# Shaping a minibinder against a FeoA domain

An arginine on an exposed strand is the landmark of this site on the FeoA domain protein from Planctomycetota. The starting design, a 94-residue minibinder, meets this one residue with a backbone hydrogen bond, a salt bridge and several packed side chains. All structures and binding effects described here are computational predictions, and none has been measured.

Target sequence: MSLIENMNARDAENPSAQPTARGPDVPLSGVAPGQEVILTSISGGRQLQHRLTEMGLVRGSRFRVIANAHRGPFIVSVKDTRLALGRGVVHKILVREFPE

Starting binder sequence: PPRRRYLPVLAVEPEELTEEALRLADEIAFAFYRKFGVGELTDEDVERALEEMSREPGVRVEKVIDEEEDVPIVFLRLSGSERSLRRVLELLRQ

Predicted structure:
Amino acid sequence: MSLIENMNARDAENPSAQPTARGPDVPLSGVAPGQEVILTSISGGRQLQHRLTEMGLVRGSRFRVIANAHRGPFIVSVKDTRLALGRGVVHKILVREFPE
Amino acid sequence: PPRRRYLPVLAVEPEELTEEALRLADEIAFAFYRKFGVGELTDEDVERALEEMSREPGVRVEKVIDEEEDVPIVFLRLSGSERSLRRVLELLRQ
């Protein structure tokens, strides 16, 4: 085994080295429970965005998906609030997953 | 005939931030979905949900409707103590 492989393994454990080339924005509907995400966009009118902002869902917010059962509830944790989102509302939200 | 339908958002905000209160908030969200479904709510569903949750005098329930979207969105905000949330959960499970 070479020292180069050992040093590369250490570098690979650091945070992602792609700060501007993070993965694409993805639909919230596809995020697995337990994952933490950053809100990137909400498609909808000003009132929808205002109300979600009041609940802690604003661009750049970090939150966690608690439940995403197939055809079941979609629940997220934002700060100390549990939000149960109707399926149509979930479809209006894009997020970015944290890099490994 | 077409009936008004709403996409629901339920926020459960415990007054205490204990593990049990947060667990109850999750259970309330699941019970809400089980009782009213994961899709769109009718006006009657919204009224029933408000009435059932408000039967517990120790909770506060707020409703706001956003009609700017193609399908209106109803925001229901429920807050209360751990004890009151446990009673709401019991009501929703009936």

The binder's first strand pairs with the target's backbone at Arg82, Ala84 and Gly86. Its first helix covers the target's Arg82, Ile75 and Pro73, while its third and fourth strands and the loop between them meet a helical region around the target's Gln47, Leu48 and Arg51. Each mutant is compared with the reference, meaning the best design so far.

## The binder helix over the target's Pro73

The first mutant has lysine in place of the binder's Tyr33, and the predicted effect is negative. Tyrosine packs against the target's Pro73 and Ala84 and hydrogen-bonds to the backbone of Leu85 and Gly86. Lysine keeps only the Pro73 contact, and the binder's Val38 also loses touch with the target's Arg71. A flexible, charged chain is probably a poor substitute for a broad ring on this largely nonpolar patch.

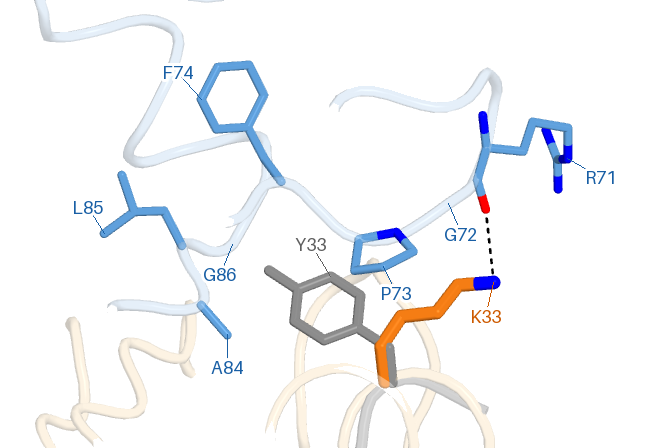
Lysine in place of Tyr33 near the target's Pro73, Ala84 and Gly86, with the old side chain gray, the new one orange and target residues blue. Throughout, dashed lines are the polar contacts of just the one model drawn; the text counts only contacts that most of the models share.

With methionine in place of the binder's Phe30, the modelled interaction is essentially unchanged. Both side chains rest on the target's Pro73 and Ile75, which suggests that hydrophobic bulk matters more here than aromaticity. The reference keeps phenylalanine.

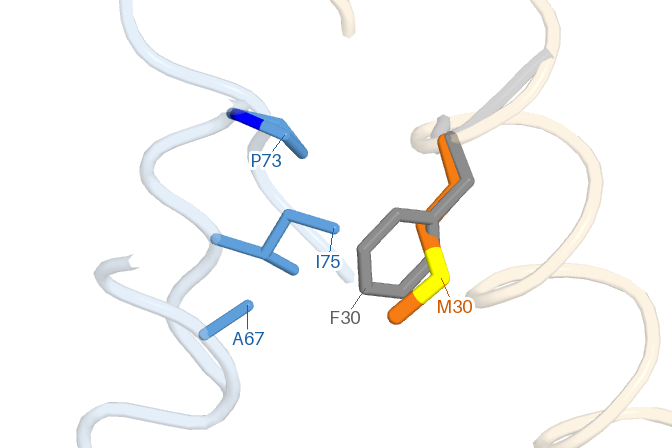
Methionine in place of Phe30, beside the target's Ala67, Pro73 and Ile75.

## Facing the target's Arg51 and Gln47

Glutamate in place of Val64, on the binder's third strand, makes the design more likely to bind, by the model. Valine merely packs against the target's Arg51. Glutamate preserves that packing and adds a salt bridge, so the gain plausibly comes from giving the positive charge a partner. This mutant becomes the reference.

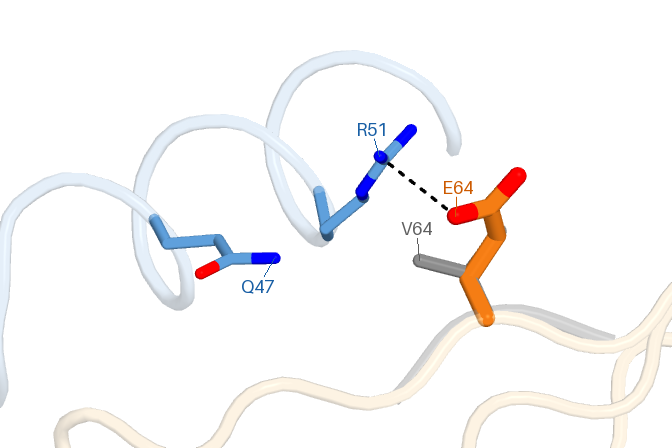
Glutamate in place of Val64, with the target's Gln47 and Arg51.

Valine in place of Glu68, in the binder's nearby loop, has a strongly negative predicted effect. Glutamate packs on the target's Gln47 and hydrogen-bonds to the backbone of Arg46 and Gln47, at the start of a helix. Backbone NH groups are typically exposed at such a spot and welcome a carboxylate, whereas valine's side chain cannot hydrogen-bond at all. The mutant yields no reliable bound arrangement, so its contacts cannot be described.

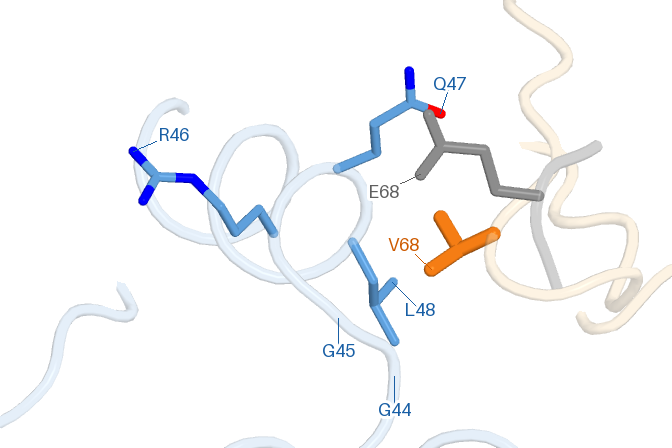
Valine in place of Glu68, near the target's stretch from Gly44 to Leu48.

## The binder helix beside the target's Arg82

When the binder carries tryptophan in place of Asp26, the modelled interaction gets much weaker. Aspartate packs against the target's Arg82 and forms a salt bridge with it. Tryptophan gives up both and touches the target's Ile66 instead, while the binder's Val9 gains a contact with the target's Met55. The added nonpolar contacts apparently cannot make up for the lost charge pair.

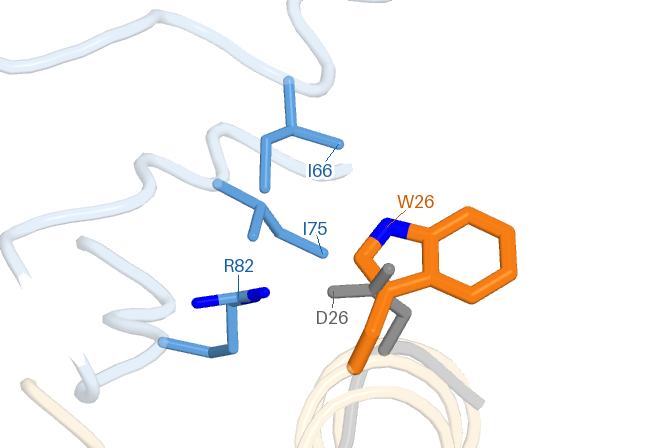
Tryptophan in place of Asp26, among the target's Ile66, Ile75 and Arg82.

## The binder's third strand at the target's Leu48

Glutamate in place of the binder's Asp66 leaves the design less likely to bind, by the model. Aspartate touches the target's Gln47 and Leu48 and hydrogen-bonds to the Leu48 backbone. Glutamate packs on Gln47 and Arg51, and the hydrogen bond is gone. The charge is the same, so the likely problem is reach: one extra methylene carries the carboxylate past its backbone partner.

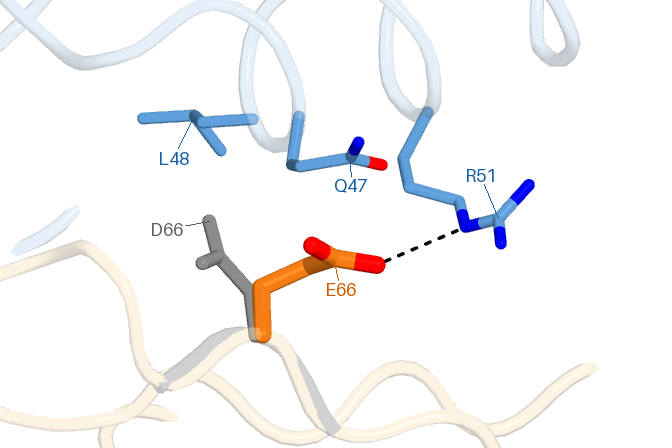
Glutamate in place of Asp66, with the target's Gln47, Leu48 and Arg51.

## A small side chain against the target's Arg82

The predicted effect of serine in place of Ala25, on the binder's first helix, is negative. Either residue packs against the target's Arg82, so the contacts do not explain the difference. Serine's lower helix propensity may contribute, as may a hydroxyl that finds no hydrogen-bond partner on the target.

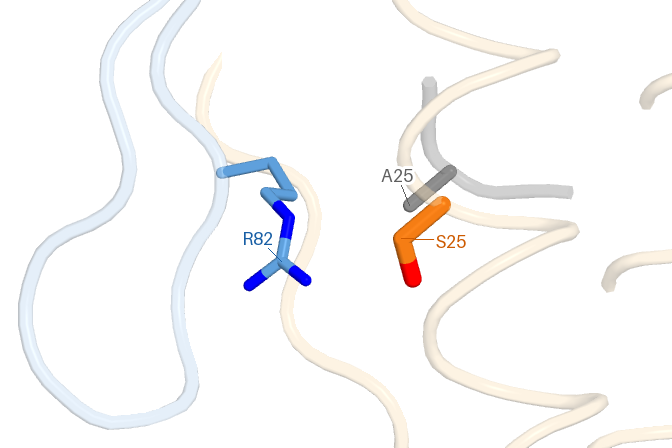
Serine in place of Ala25, next to the target's Arg82.

## The acidic loop and its neighboring strand

Alanine in place of the binder's Glu67 is neutral in the prediction. Before and after, this loop residue only grazes the target's Gln47. Its charge seems to contribute little, even though it sits among acidic residues that engage the target closely. Glutamate stays in the reference.

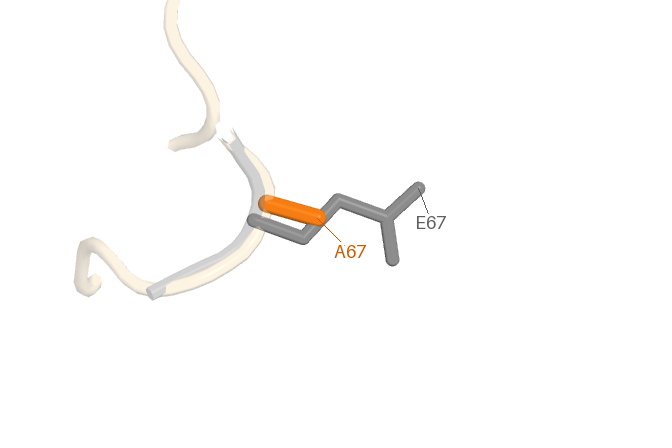
Alanine in place of Glu67, with no target residue near enough to be drawn.

With glutamine in place of the binder's Glu69, the design is far less likely to bind, by the model. Glutamate packs on the target's Gly44 and Leu48, hydrogen-bonds to the Gly45 backbone and forms a salt bridge with Lys92. Glutamine is left with just a hydrogen bond to Lys92. Since the two side chains are nearly the same shape, the negative charge is probably what holds this network together.

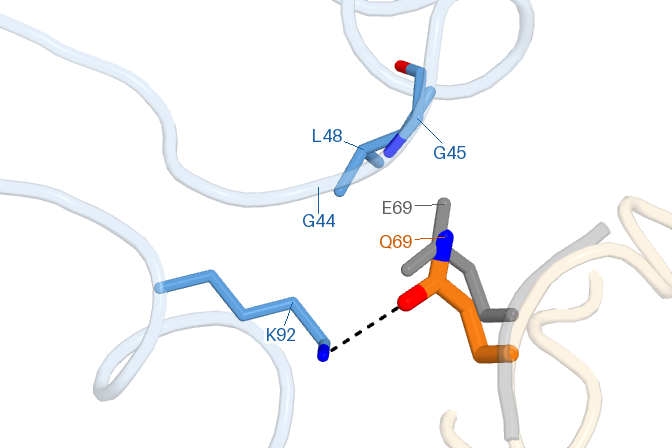
Glutamine in place of Glu69, with the target's Gly44, Gly45, Leu48 and Lys92.

Tyrosine in place of Ile73, on the binder's fourth strand, greatly weakens the modelled interaction. Isoleucine sits against the target's Leu48 and Val89. Tyrosine keeps both contacts and reaches Lys92, but its neighbors shift. The binder's Leu7 loses the target's Val89, and the binder's Glu69 trades packing on Leu48 for packing on Gly45. The larger ring appears to crowd a region that is already well filled.

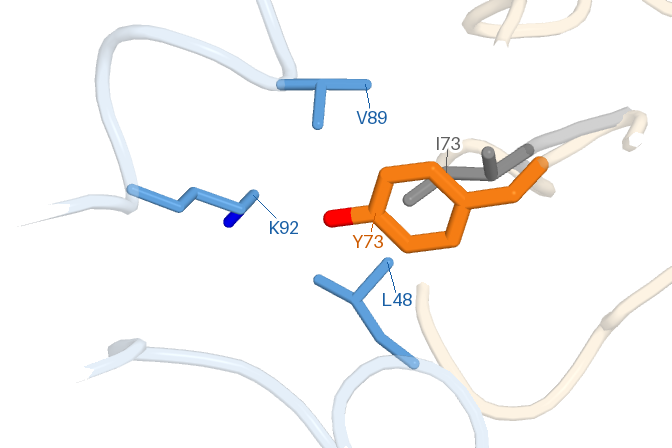
Tyrosine in place of Ile73, against the target's Leu48, Val89 and Lys92.

## Between the target's Asp80 and Arg82

Phenylalanine in place of Leu22, on the binder's first helix, has a positive predicted effect. Leucine touches only the target's Arg82, whereas phenylalanine extends to Asp80 as well. A flat ring covers more surface and can lie favorably along an arginine side chain, which may account for the gain. The mutation is carried forward, joining Glu64 in the reference.

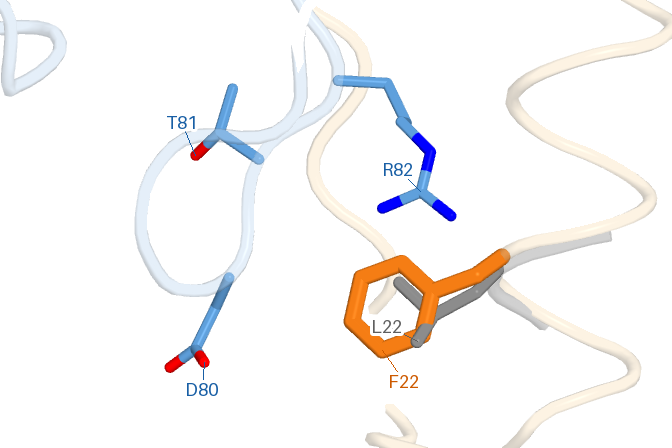
Phenylalanine in place of Leu22, by the target's Asp80, Thr81 and Arg82.

Next comes tyrosine in place of that new Phe22, and the modelled interaction becomes much weaker. Tyrosine keeps the packing on the target's Asp80 and Arg82 and even adds a hydrogen bond to Asp80. Farther along the helix, however, the binder's Tyr33 loses its hydrogen bond to the target's Ala84 backbone and its packing on Gly86. Accommodating the hydroxyl may nudge the whole helix, though the local contacts alone do not explain so large a loss.

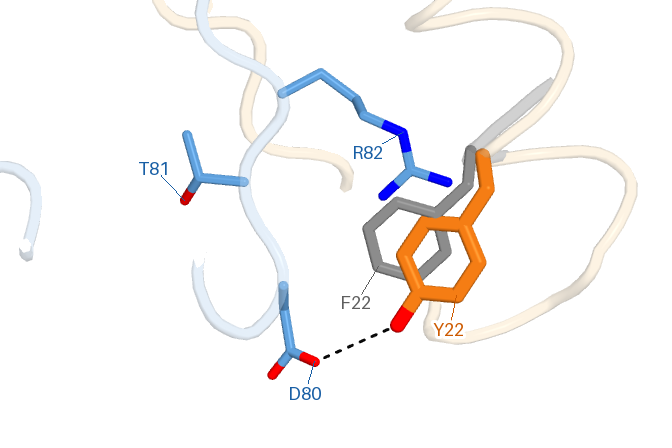
Tyrosine in place of Phe22, by the target's Asp80, Thr81 and Arg82.

## The paired strand near the target's Leu85

Tryptophan in place of the binder's Val9 makes binding far less likely, by the model. Valine projects from the paired strand onto the target's Leu85 and Val89. With tryptophan, no trustworthy complex emerges. A reasonable inference is that the double ring is too large for this hydrophobic space and disturbs the strand pairing on either side.

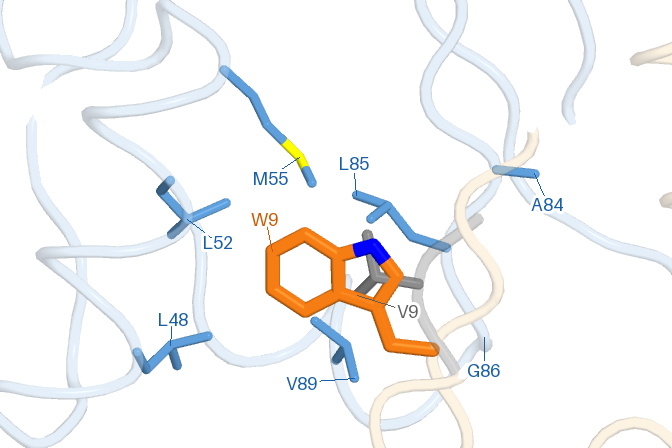
Tryptophan in place of Val9, with the target's Leu48, Leu52, Met55, Leu85 and Val89.

## The start of the target's helix

For histidine in place of the binder's Glu68, the predicted effect is strongly negative. Histidine makes a hydrogen bond to the target's Gln47, but glutamate's bonds to the Arg46 and Gln47 backbone disappear, along with its packing. The binder's Tyr33 also loses its bond to the target's Ala84 and its contact with Gly86. Taken with the valine mutant, this suggests that the helix end needs a carboxylate, and that polarity alone is insufficient.

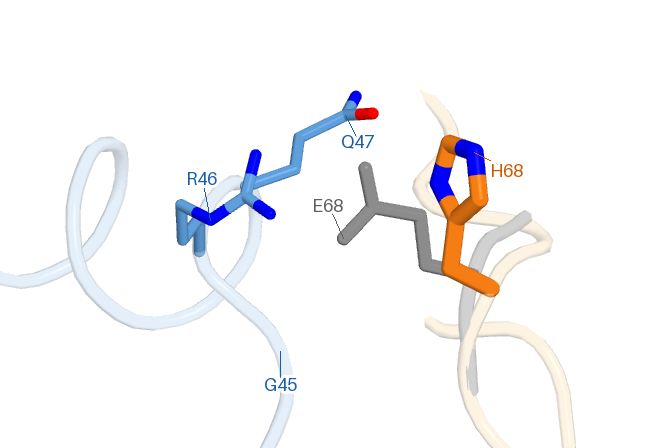
Histidine in place of Glu68, near the target's Gly45, Arg46 and Gln47.

## Both sides of the target's Ala84 to Gly86 segment

The modelled interaction gets stronger with phenylalanine in place of the binder's Tyr33. In the current reference, tyrosine packs on the target's Pro73, Ala84 and Gly86 and hydrogen-bonds to the backbone of the latter two. Phenylalanine retains all the packing without those bonds. The ring therefore seems to be the useful part, and the hydroxyl may cost more to remove from water than its bonds repay. This mutant is the new reference.

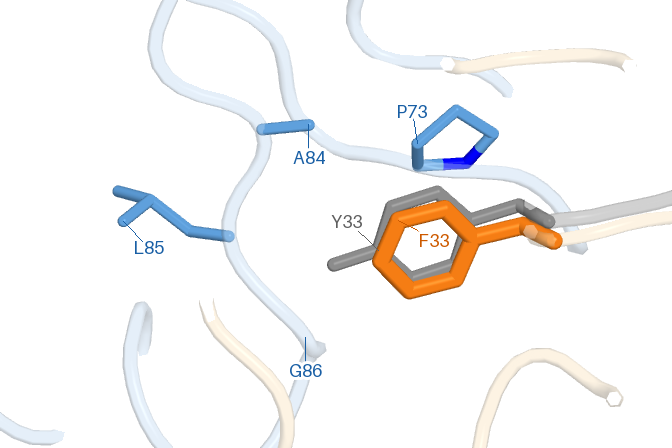
Phenylalanine in place of Tyr33, over the target's Pro73, Ala84, Leu85 and Gly86.

Isoleucine in place of the binder's Val9 leaves the design about as likely to bind as before, by the model. Both residues contact the target's Leu83, Leu85 and Val89, although in the mutant the binder's Ile73 no longer touches Val89. There seems to be room for one more carbon, if not for tryptophan, but no benefit from adding it. Valine is retained.

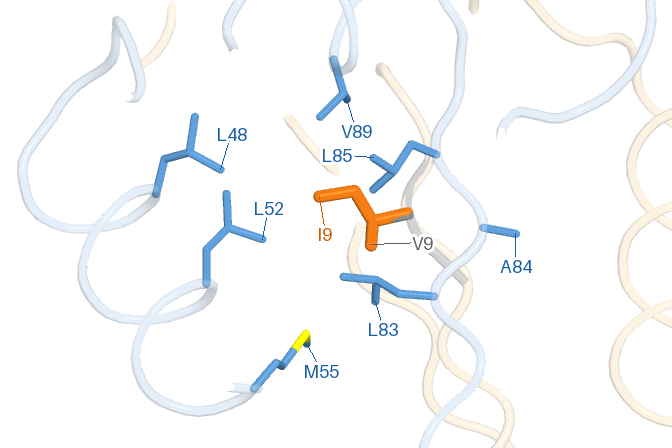
Isoleucine in place of Val9, among the target's Leu83, Leu85 and Val89.

Arginine in place of the binder's Phe33 has a large negative predicted effect. It still touches the target's Pro73 and Ala84 but loses Gly86. Elsewhere, the binder's Val9 and Arg77 pick up contacts with the target's Met55, hinting at a shifted fit. As with lysine, a long, positively charged side chain seems ill suited to a patch that favors a nonpolar ring.

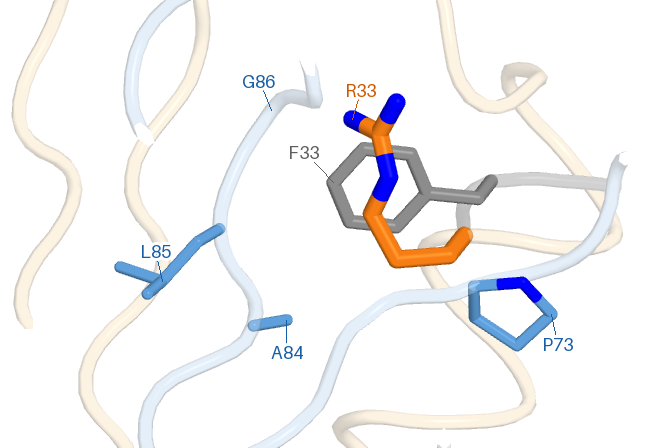
Arginine in place of Phe33, over the target's Pro73, Ala84, Leu85 and Gly86.

## The assembled interface

The best design carries three mutations: phenylalanine in place of Leu22, phenylalanine in place of Tyr33 and glutamate in place of Val64. By the model, it is far more likely to bind than the starting design, and its interface is predicted with confidence.

Final binder sequence: PPRRRYLPVLAVEPEELTEEAFRLADEIAFAFFRKFGVGELTDEDVERALEEMSREPGVRVEKEIDEEEDVPIVFLRLSGSERSLRRVLELLRQ

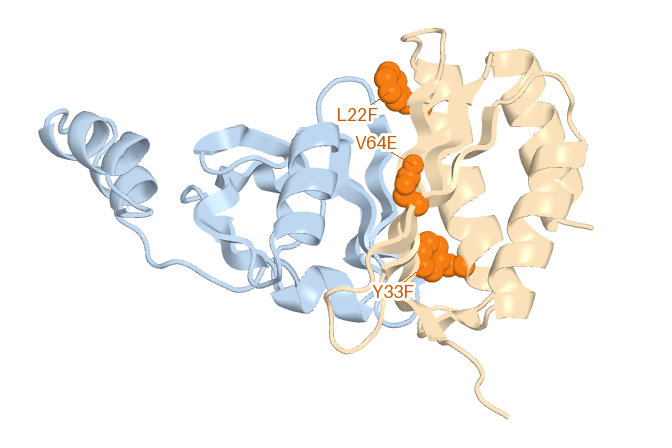
The whole final complex, with the target pale blue, the binder pale orange and the side chains that differ from the start shown as orange spheres.

## What this target wants from a binder

The predictions favor a strand paired with the target's backbone from Arg82 to Gly86, flanked by closely fitted hydrophobic side chains. Valine or isoleucine suits binder position 9, and isoleucine suits position 73, against the target's Leu48 and Val89. Large aromatics are best avoided at both.

Along the binder helix, the model prefers phenylalanine at 22 and 33 and accepts phenylalanine or methionine at 30. Tyrosine does less well at 22 and 33, despite its added hydrogen bonds, and positive charge is disfavored at 33. The target's Arg82 is best served by keeping alanine at 25 and aspartate at 26.

At the target's helical region, the predictions call for precisely placed carboxylates. The binder's Glu64 pairs with the target's Arg51, Asp66 and Glu68 bond to the backbone at the start of the helix, and Glu69 links Gly45 with Lys92. Position 67 tolerates alanine, but lengthening Asp66 or removing the charge at 68 or 69 is expected to weaken binding.